# Fitting a helical minibinder to a PD(D/E)XK endonuclease domain

A greasy patch with a polar rim poses a twofold problem. A binder must cover the hydrocarbon closely without stranding polar groups away from water. Here the patch lay on a PD(D/E)XK endonuclease domain-containing protein, and the binder was a 93-residue helical miniprotein.

Target sequence: MAHETAKVGAVSEQLAVAILMANGWDVNIPVAVEAYDLIAEDPEDKRLKRIQVKTVKVRKDAGNKGQLVIKGVKSSGKVYTEDEAHYLAGLYGTYLFLVPNTGQTEYAAKDATQACKKWRTLTLDKRN

Starting binder: SISRAVAEAVERARDIVESSRSLPEAAARLIRFFREARRRYLRENAEELSSRRIYRRARRRLTELFIALGILVLTEVGYDDIEKIARLLSELQ

Modelled complex:
């Protein structure tokens, strides 16, 4: 049987791919060796981008309650280098935040409103 | 391409869920539409899908993505039971 984490991950990857496709990205690279590792053609510049799919986490600690966080680390704890991923794609409900990878361990926004302002945001609506 | 097939299905999928009165109705209508869209894609790309193995992979991939699109459009209009939605849409498989 599939591990609970692996099962959730597979669904999240397919949701992210569908959102990318709905926004004109050409995601036609065969299944990557590692889950969540996508190669897709960006409609804005027609260049291939390496994208790592992540689930957005919401902080609960008192000082940062409600903050949206996208982790920039692999399961090993090491960061994705700029050569390994152009974007970290944070899935939040039906929104996909494309965060430029700058080698950080995490990327944060105060709330969803700030996330939409600071990061390229893809939805099912036609706008890109 | 599969990317184009998914992109082209978005507006109709959204129209279906927005005009449906319940989750079971929306799911049934989405499944019928996705089956037709999948059949069209496989027929129109038959030359590129020349082996049984390649055909099955394309069918499976497109099925997974149509289910994902269905989850997204149903969630967008307010249905929040993702497990139930996925179960209903799994009939597409």
């Amino acid at each position: 049987m599939a591990h609970e984490t692996a099962k959730v991950g597979a669904v999240s990857e397919q949701l992210a791919v569908a959102i990318l496709m709905a926004n004109g990205w050409d995601v036609n690279i065969p299944v990557a060796v590692e889950a969540y590792d996508l190669i897709a053609e960006d409609p804005e510049d027609k260049r291939l981008k390496r994208i790592q799919v992540k689930t957005v986490k919401v902080r609960k600690d008192a000082g940062n309650k409600g903050q949206l966080v996208i982790k920039g680390v692999k399961s090993s704890g090491k960061v994705y280098t700029e050569d390994e991923a152009h974007y970290l794609a944070g899935l939040y409900g039906t929104y996909l935040f494309l965060v430029p990878n700058t080698g950080q361990t995490e990327y944060a926004a105060k709330d969803a409103t700030q996330a939409c302002k600071k990061w390229r945001t893809l939805t099912l609506d036609k706008r890109n | 391409s599969i990317s184009r097939a998914v992109a082209e299905a978005v507006e109709r999928a959204r129209d279906i869920v927005e005009s449906s009165r319940s989750l079971p109705e929306a799911a049934a209508r989405l499944i019928r539409f996705f089956r037709e869209a999948r059949r069209r894609y496989l027929r129109e790309n038959a030359e590129e899908l020349s082996s049984r193995r390649i055909y099955r992979r394309a069918r499976r991939r497109l099925t997974e993505l149509f289910i994902a699109l269905g989850i997204l459009v149903l969630t967008e209009v307010g249905y929040d039971d993702i497990e139930k939605i996925a179960r209903l849409l799994s009939e597409l498989q």

The site comprised a target helix bearing Leu15, Val17, Ala18, Ile19, Met21 and Ala22, with loops supplying Asp26, Ile29, Thr94 and Leu124. The binder met it with helices 1 and 3. All structures and effects on binding were predicted rather than measured, and may be mistaken. Each mutant was made from, and compared with, the best design so far, called the reference.

## 1. R61Q

The swap R61Q, in helix 3, was expected to enhance affinity. Arg61 had hydrogen-bonded to target Gln14, whereas the shorter, neutral glutamine lay against target Ile29. Binder Ile2 also settled onto Ile29, although binder Ser3 lost its packing against target Asp26. Covering an exposed hydrophobic side chain was probably worth more than a hydrogen bond in competition with water. This mutant became the reference.

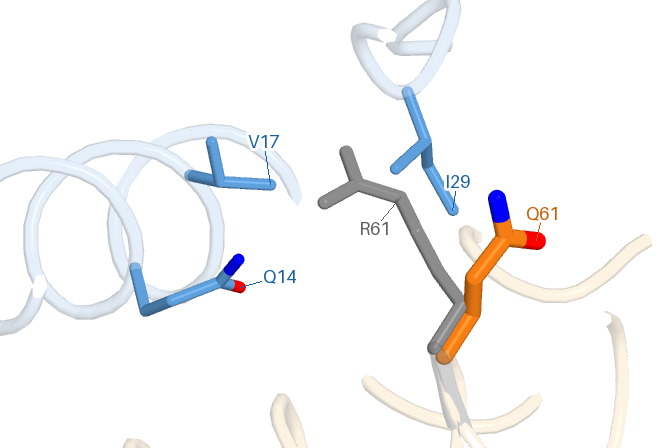
R61Q is shown near target Gln14, Val17 and Ile29, with the old side chain gray, the new one orange and target residues blue. Dashes in these pictures mark polar contacts in a single prediction; some don't hold up in repeat predictions, and the text doesn't count them.

## 2. R14L, I82E and I85N

Together, R14L, I82E and I85N were also expected to enhance affinity. Binder Arg14 in helix 1 had originally formed a salt bridge with target Asp125, but in the reference it only grazed Asp125 and Leu124, so leucine sacrificed little. In helix 4, the new Glu82 brushed target Val11 and Leu15, while position 85 remained without a steady contact.

Elsewhere, binder Glu76 gained a hydrogen bond to target Thr94, Ser3 regained its packing on target Asp26, and binder Glu83 was no longer near the like charge of target Glu4. Binder Leu69 loosened from target Leu124. These indirect adjustments may explain the gain, but no single swap could be credited. All three were carried into the new reference.

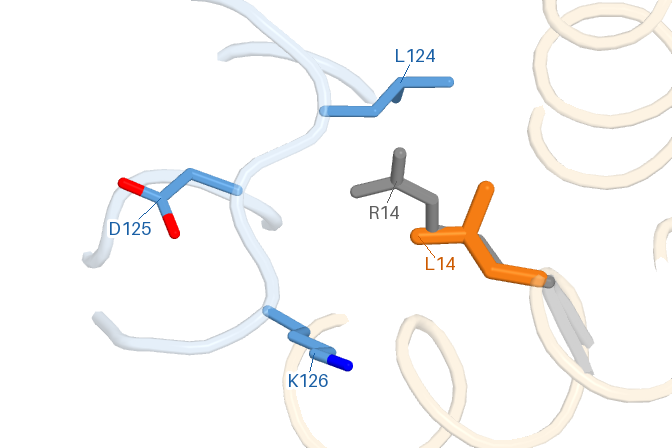
R14L is shown beside target Leu124, Asp125 and Lys126.

## 3. I2L, A7H and E76A

Combining I2L, A7H and E76A was expected to reduce affinity. In helix 1, Leu2 kept the contact with target Ile29, and His7 pressed against target Ala22 and Gly24, where alanine had hardly reached the surface. In helix 3, Ala76 could not maintain the hydrogen bond to target Thr94. That loss was a plausible cause, though it was not isolated. The reference stood.

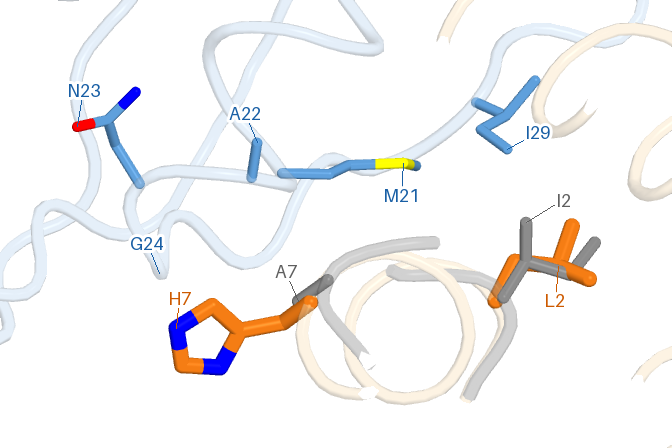
A7H and I2L are shown with target Met21, Ala22, Gly24 and Ile29.

## 4. L65I, T75E and E76A

A large drop in affinity was expected from L65I, T75E and E76A, and the mutant could not be placed on the target with confidence. In the reference, Leu65 covered target Val17 and Met21, while Thr75 and Glu76 both engaged target Thr94. Isoleucine branches closer to the backbone than leucine and may have fitted poorly, but the swaps around Thr94 could equally have been responsible.

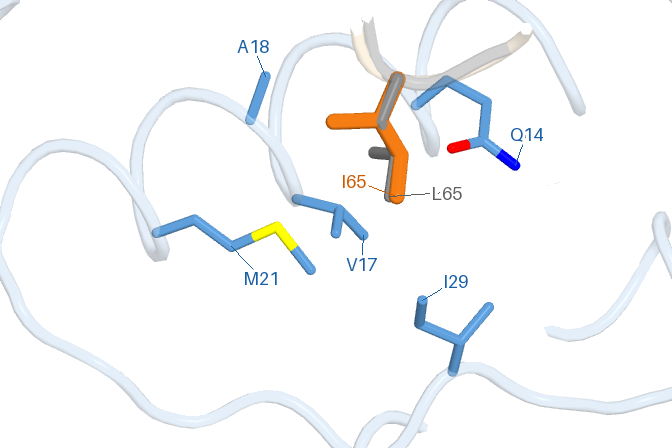
L65I is overlaid on the reference pose near target Val17, Ala18 and Met21.

## 5. L72D

On its own, L72D was expected to reduce affinity sharply, leaving no reliable model of the complex. Leu72, in helix 3, had nestled among target Leu15, Ile19, Thr94 and Leu124. Aspartate would have filled less of this largely nonpolar hollow and brought a carboxylate that is costly to strip of water. The reference was kept.

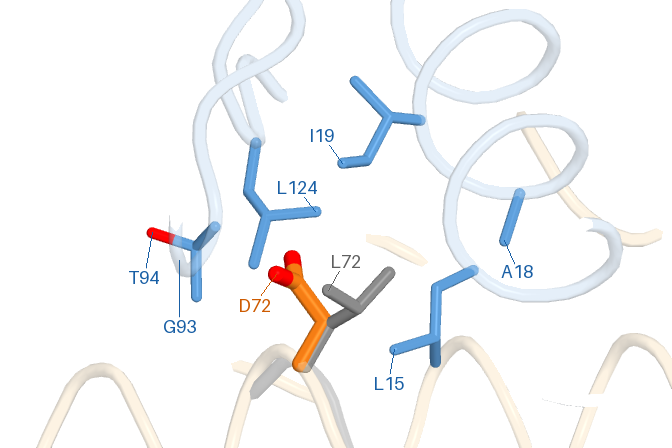
L72D is overlaid on the reference pose among target Leu15, Ile19, Thr94 and Leu124.

## 6. A7F, L69E and I71K

The mutant carrying A7F, L69E and I71K was expected to have much lower affinity, and its binding geometry was uncertain. Ile71 had rested on target Leu15, with Leu69 lightly touching target Ala18 and Leu124. Charges at both positions probably spoiled the greasy face of helix 3, although the bulk of Phe7 near target Met21 and Ala22 may also have mattered.

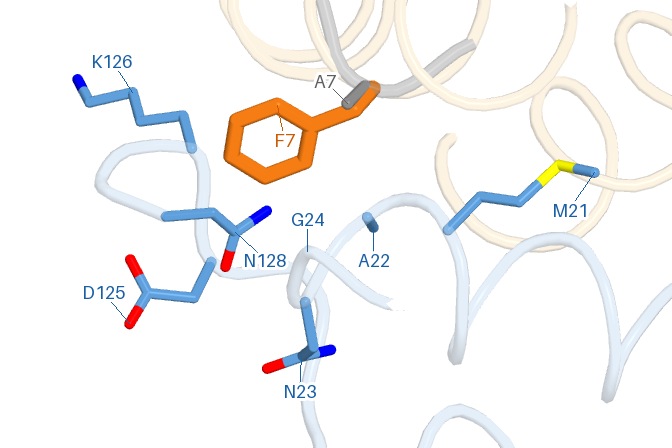
A7F is overlaid on the reference pose near target Met21, Ala22 and Gly24.

## 7. A7R, Q61H and E76W

The swaps A7R, Q61H and E76W were expected to reduce affinity greatly. Arg7 merely skimmed target Met21, Ala22, Gly24 and Trp25, and His61 lay more loosely on target Ile29 than glutamine had. Trp76 exchanged the hydrogen bond to target Thr94 for packing against Tyr95, Thr123, Leu124 and Asp125. The broad new contact apparently did not repay what the mutant had given up.

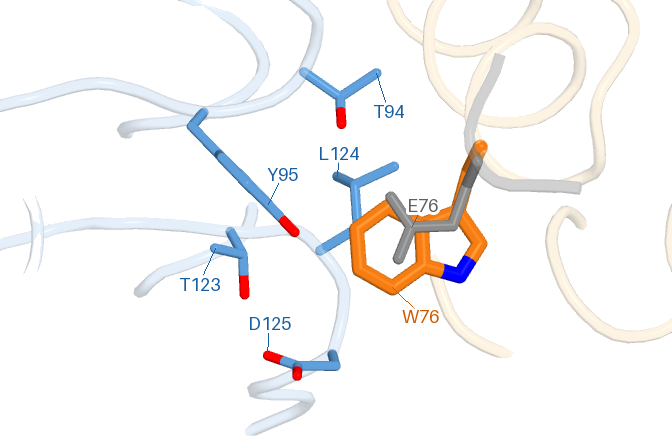
E76W is shown with target Thr94, Tyr95, Thr123, Leu124 and Asp125.

## 8. V10P, A68S and I71V

With V10P, A68S and I71V, expected affinity fell steeply and no dependable pose emerged. Val10 had packed on target Ala22, Ala68 on Gln14 and Leu15, and Ile71 on Leu15. Proline lacks the backbone NH that a helix needs, serine adds a hydroxyl to a close contact, and valine shortens the reach toward Leu15. Any of these could have contributed.

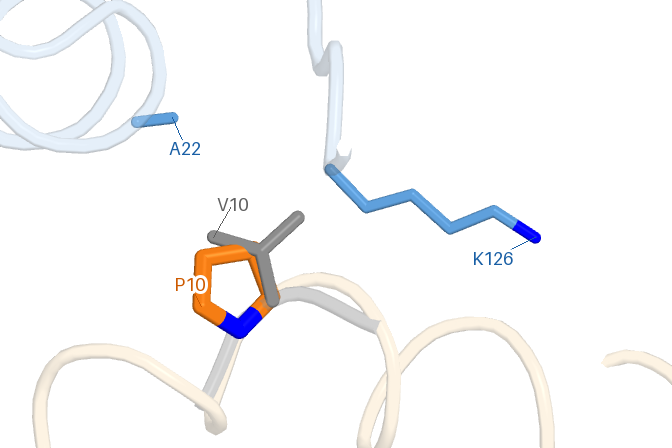
V10P is overlaid on the reference pose beside target Ala22 and Lys126.

## 9. L72T

The single swap L72T was expected to reduce affinity severely, again without a trustworthy pose. Threonine is neutral, so charge alone could not account for the results at this position. Like aspartate, it is shorter and more polar than leucine and less favorable in a helix. The hollow between target Leu15, Ile19 and Leu124 seemed to require leucine's nonpolar reach.

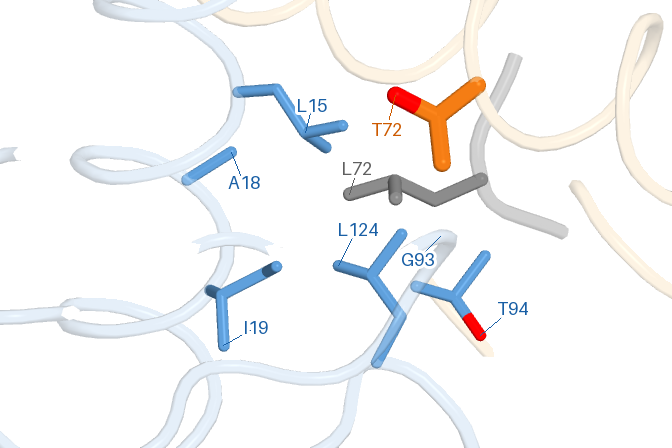
L72T is shown among target Leu15, Ile19, Thr94 and Leu124.

## 10. A7H, R12E and L65V

Affinity was expected to fall substantially with A7H, R12E and L65V. His7 lay on target Ala22, and position 12 had no steady target contact before or after. Val65 packed on target Ala18 instead of spanning Val17 and Met21 as leucine had. Since A7H had also appeared in a mutant with a milder loss, the shortened side chain at 65 was the leading suspect, though the charge reversal at 12 was not excluded.

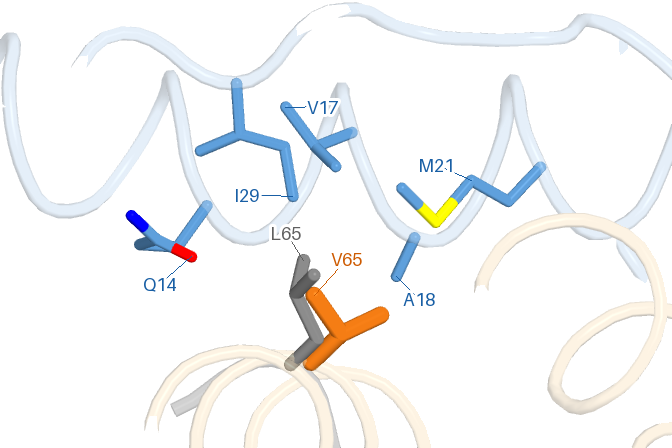
L65V is shown against target Val17, Ala18 and Met21.

## 11. A7F, A68E and L72I

Introducing A7F, A68E and L72I was expected to reduce affinity markedly, and the complex could not be modelled with assurance. Glu68 would have forced a long, charged group into alanine's close contact with target Gln14 and Leu15. Ile72 preserved leucine's greasiness but changed its shape. With Phe7 also present, the result could not establish whether isoleucine alone would serve.

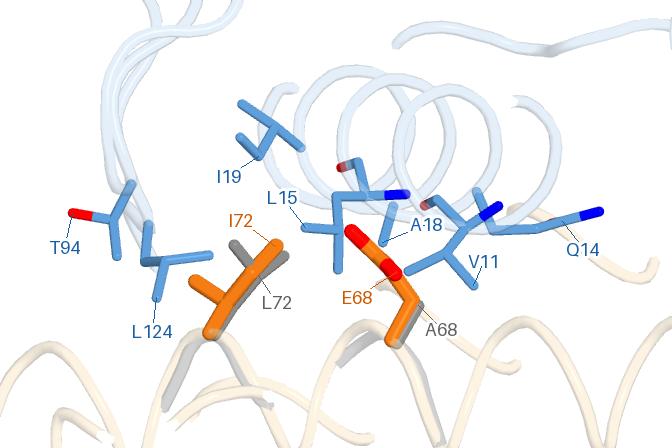
L72I and A68E are overlaid on the reference pose near target Gln14, Leu15, Ile19 and Leu124.

## 12. A68M, L69Y and E82W

A heavy loss of affinity was expected for A68M, L69Y and E82W, with no convincing bound arrangement. Each swap enlarged a side chain facing the target helix: position 68 at Gln14 and Leu15, 69 near Ala18, and 82 near Val11. Crowding was a reasonable inference, particularly at 68, where even a methyl group had reached the target.

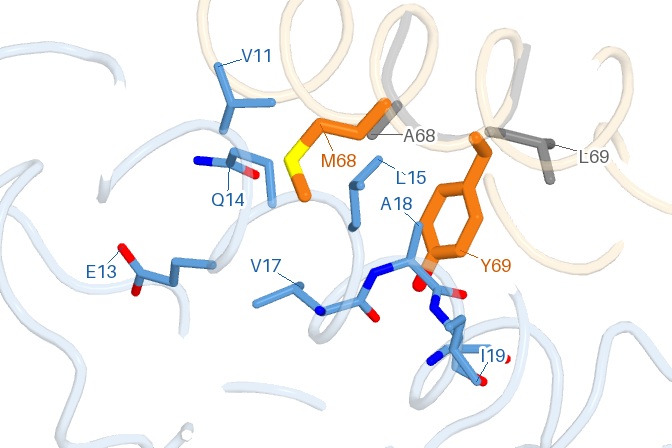
L69Y and A68M are overlaid on the reference pose along target Gln14, Leu15, Ala18 and Ile19.

## 13. I2L, A7P and L65A

The combination of I2L, A7P and L65A was expected to reduce affinity by a wide margin. Ala65 lost leucine's hold on target Val17 and Met21, and Leu2 only brushed Met21 and Ile29. Pro7 packed on Met21, but binder Ser3 lost both its own Met21 contact and its hydrogen bond to the backbone of target Val27. Proline may have disturbed the start of helix 1 just as alanine left a gap beside it. Renewed packing of binder Leu69 on target Leu124 did not compensate.

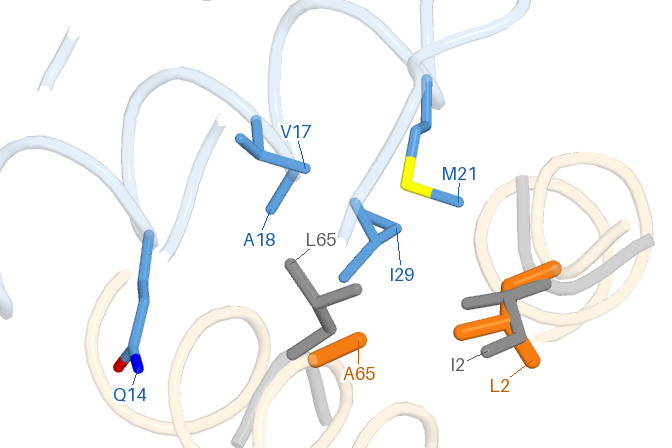
L65A and I2L are shown with target Val17, Met21 and Ile29.

## 14. E64S

The swap E64S was expected to leave affinity about the same. Glutamate and serine alike made only glancing contact with target Gln14, suggesting that neither length nor charge mattered much at this edge of helix 3. The reference retained Glu64.

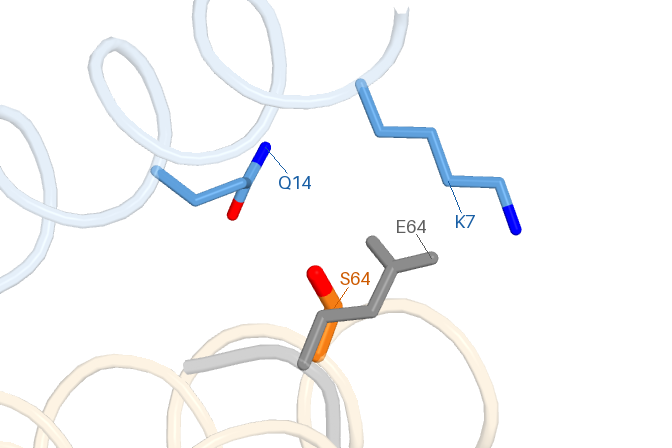
E64S is shown near target Lys7 and Gln14.

## 15. I2L

Alone, I2L made no appreciable difference to expected affinity. Isoleucine's packing on target Ile29 gave way to lighter contact with Met21 and Ile29. This tolerance suggested that the accompanying swaps had caused the losses in mutants 3 and 13. Ile2 was kept.

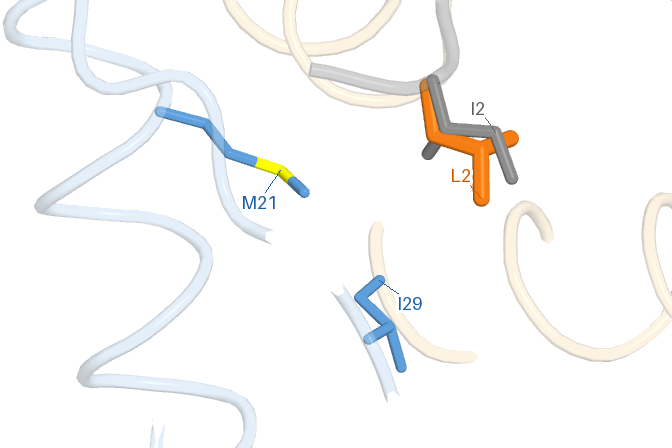
I2L is shown beside target Met21 and Ile29.

## 16. A7L, E11D and V73G

Affinity was expected to hold roughly steady with A7L, E11D and V73G. Leu7 packed on target Ala22, Asp11 just reached target Arg127, and Gly73 stayed marginally in touch with target Leu124, as valine had. Binder Leu14 and Leu69 gained packing on Leu124, and Leu65 on target Ala18. These additions brought no net benefit, perhaps because glycine destabilized helix 3. Position 7 could evidently accept more than a methyl group, but the swaps were not adopted.

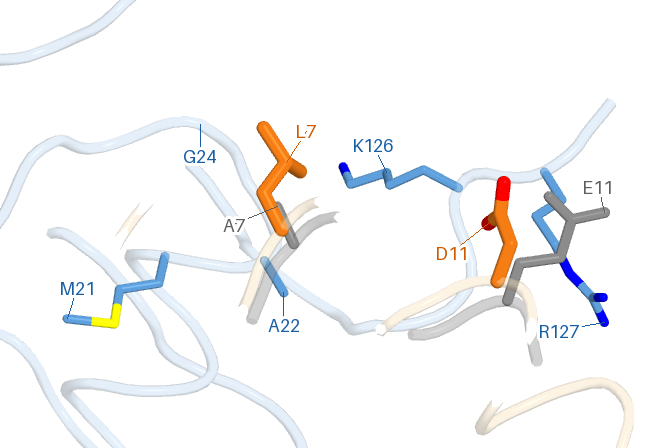
A7L and E11D are shown with target Met21, Ala22, Lys126 and Arg127.

## 17. E82Y

With E82Y, expected affinity was essentially unchanged. Tyrosine packed on target Val11, where glutamate had only brushed Val11 and Leu15. This peripheral contact seemed to be worth little, and the acceptance of an aromatic ring here pointed toward positions 68 and 69 as the likelier trouble in mutant 12. The reference stayed as it was.

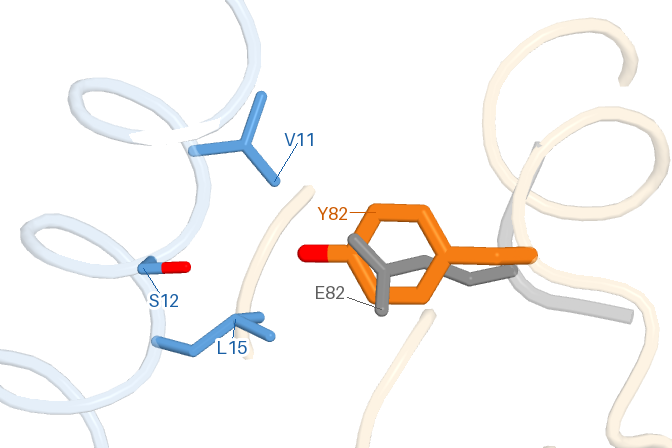
E82Y is shown near target Val11, Ser12 and Leu15.

## What the predictions favored at this site

The best design was mutant 2, carrying R14L, R61Q, I82E and I85N. Its interface was modelled with confidence, and its expected affinity was far above that of the starting binder.

Final binder: SISRAVAEAVERALDIVESSRSLPEAAARLIRFFREARRRYLRENAEELSSRRIYRRARRQLTELFIALGILVLTEVGYDDEEKNARLLSELQ

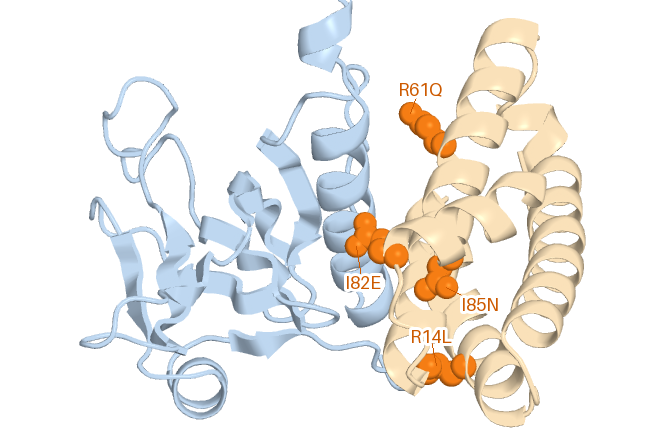
The final complex is shown with the target pale blue, the binder pale orange and the side chains that differ from the start as orange spheres.

The predictions favored a closely fitted, nonpolar face on binder helix 3. The clearest preference was for leucine at 72, set among target Leu15, Ile19, Thr94 and Leu124. Evidence from combined swaps also supported Leu65 across target Val17 and Met21, a small Ala68 against Gln14 and Leu15, and Ile71 on Leu15.

Around that core, glutamine was preferred to arginine at 61, beside target Ile29, and the best design retained Thr75 and a hydrogen-bonding Glu76 at target Thr94. On helix 1, it kept Val6 and Val10 on target Met21 and Ala22, with Ser3 hydrogen-bonded to Asp26 and the Val27 backbone. Binder positions 2, 64 and 82 tolerated individual swaps without a predicted gain.

The predictions argued against short polar residues at 72 and, less directly, against shortening or reshaping Leu65, adding bulk or charge around 68 to 71, and placing proline in helix 1. Extra contacts at the rim were not enough in themselves to enhance expected affinity.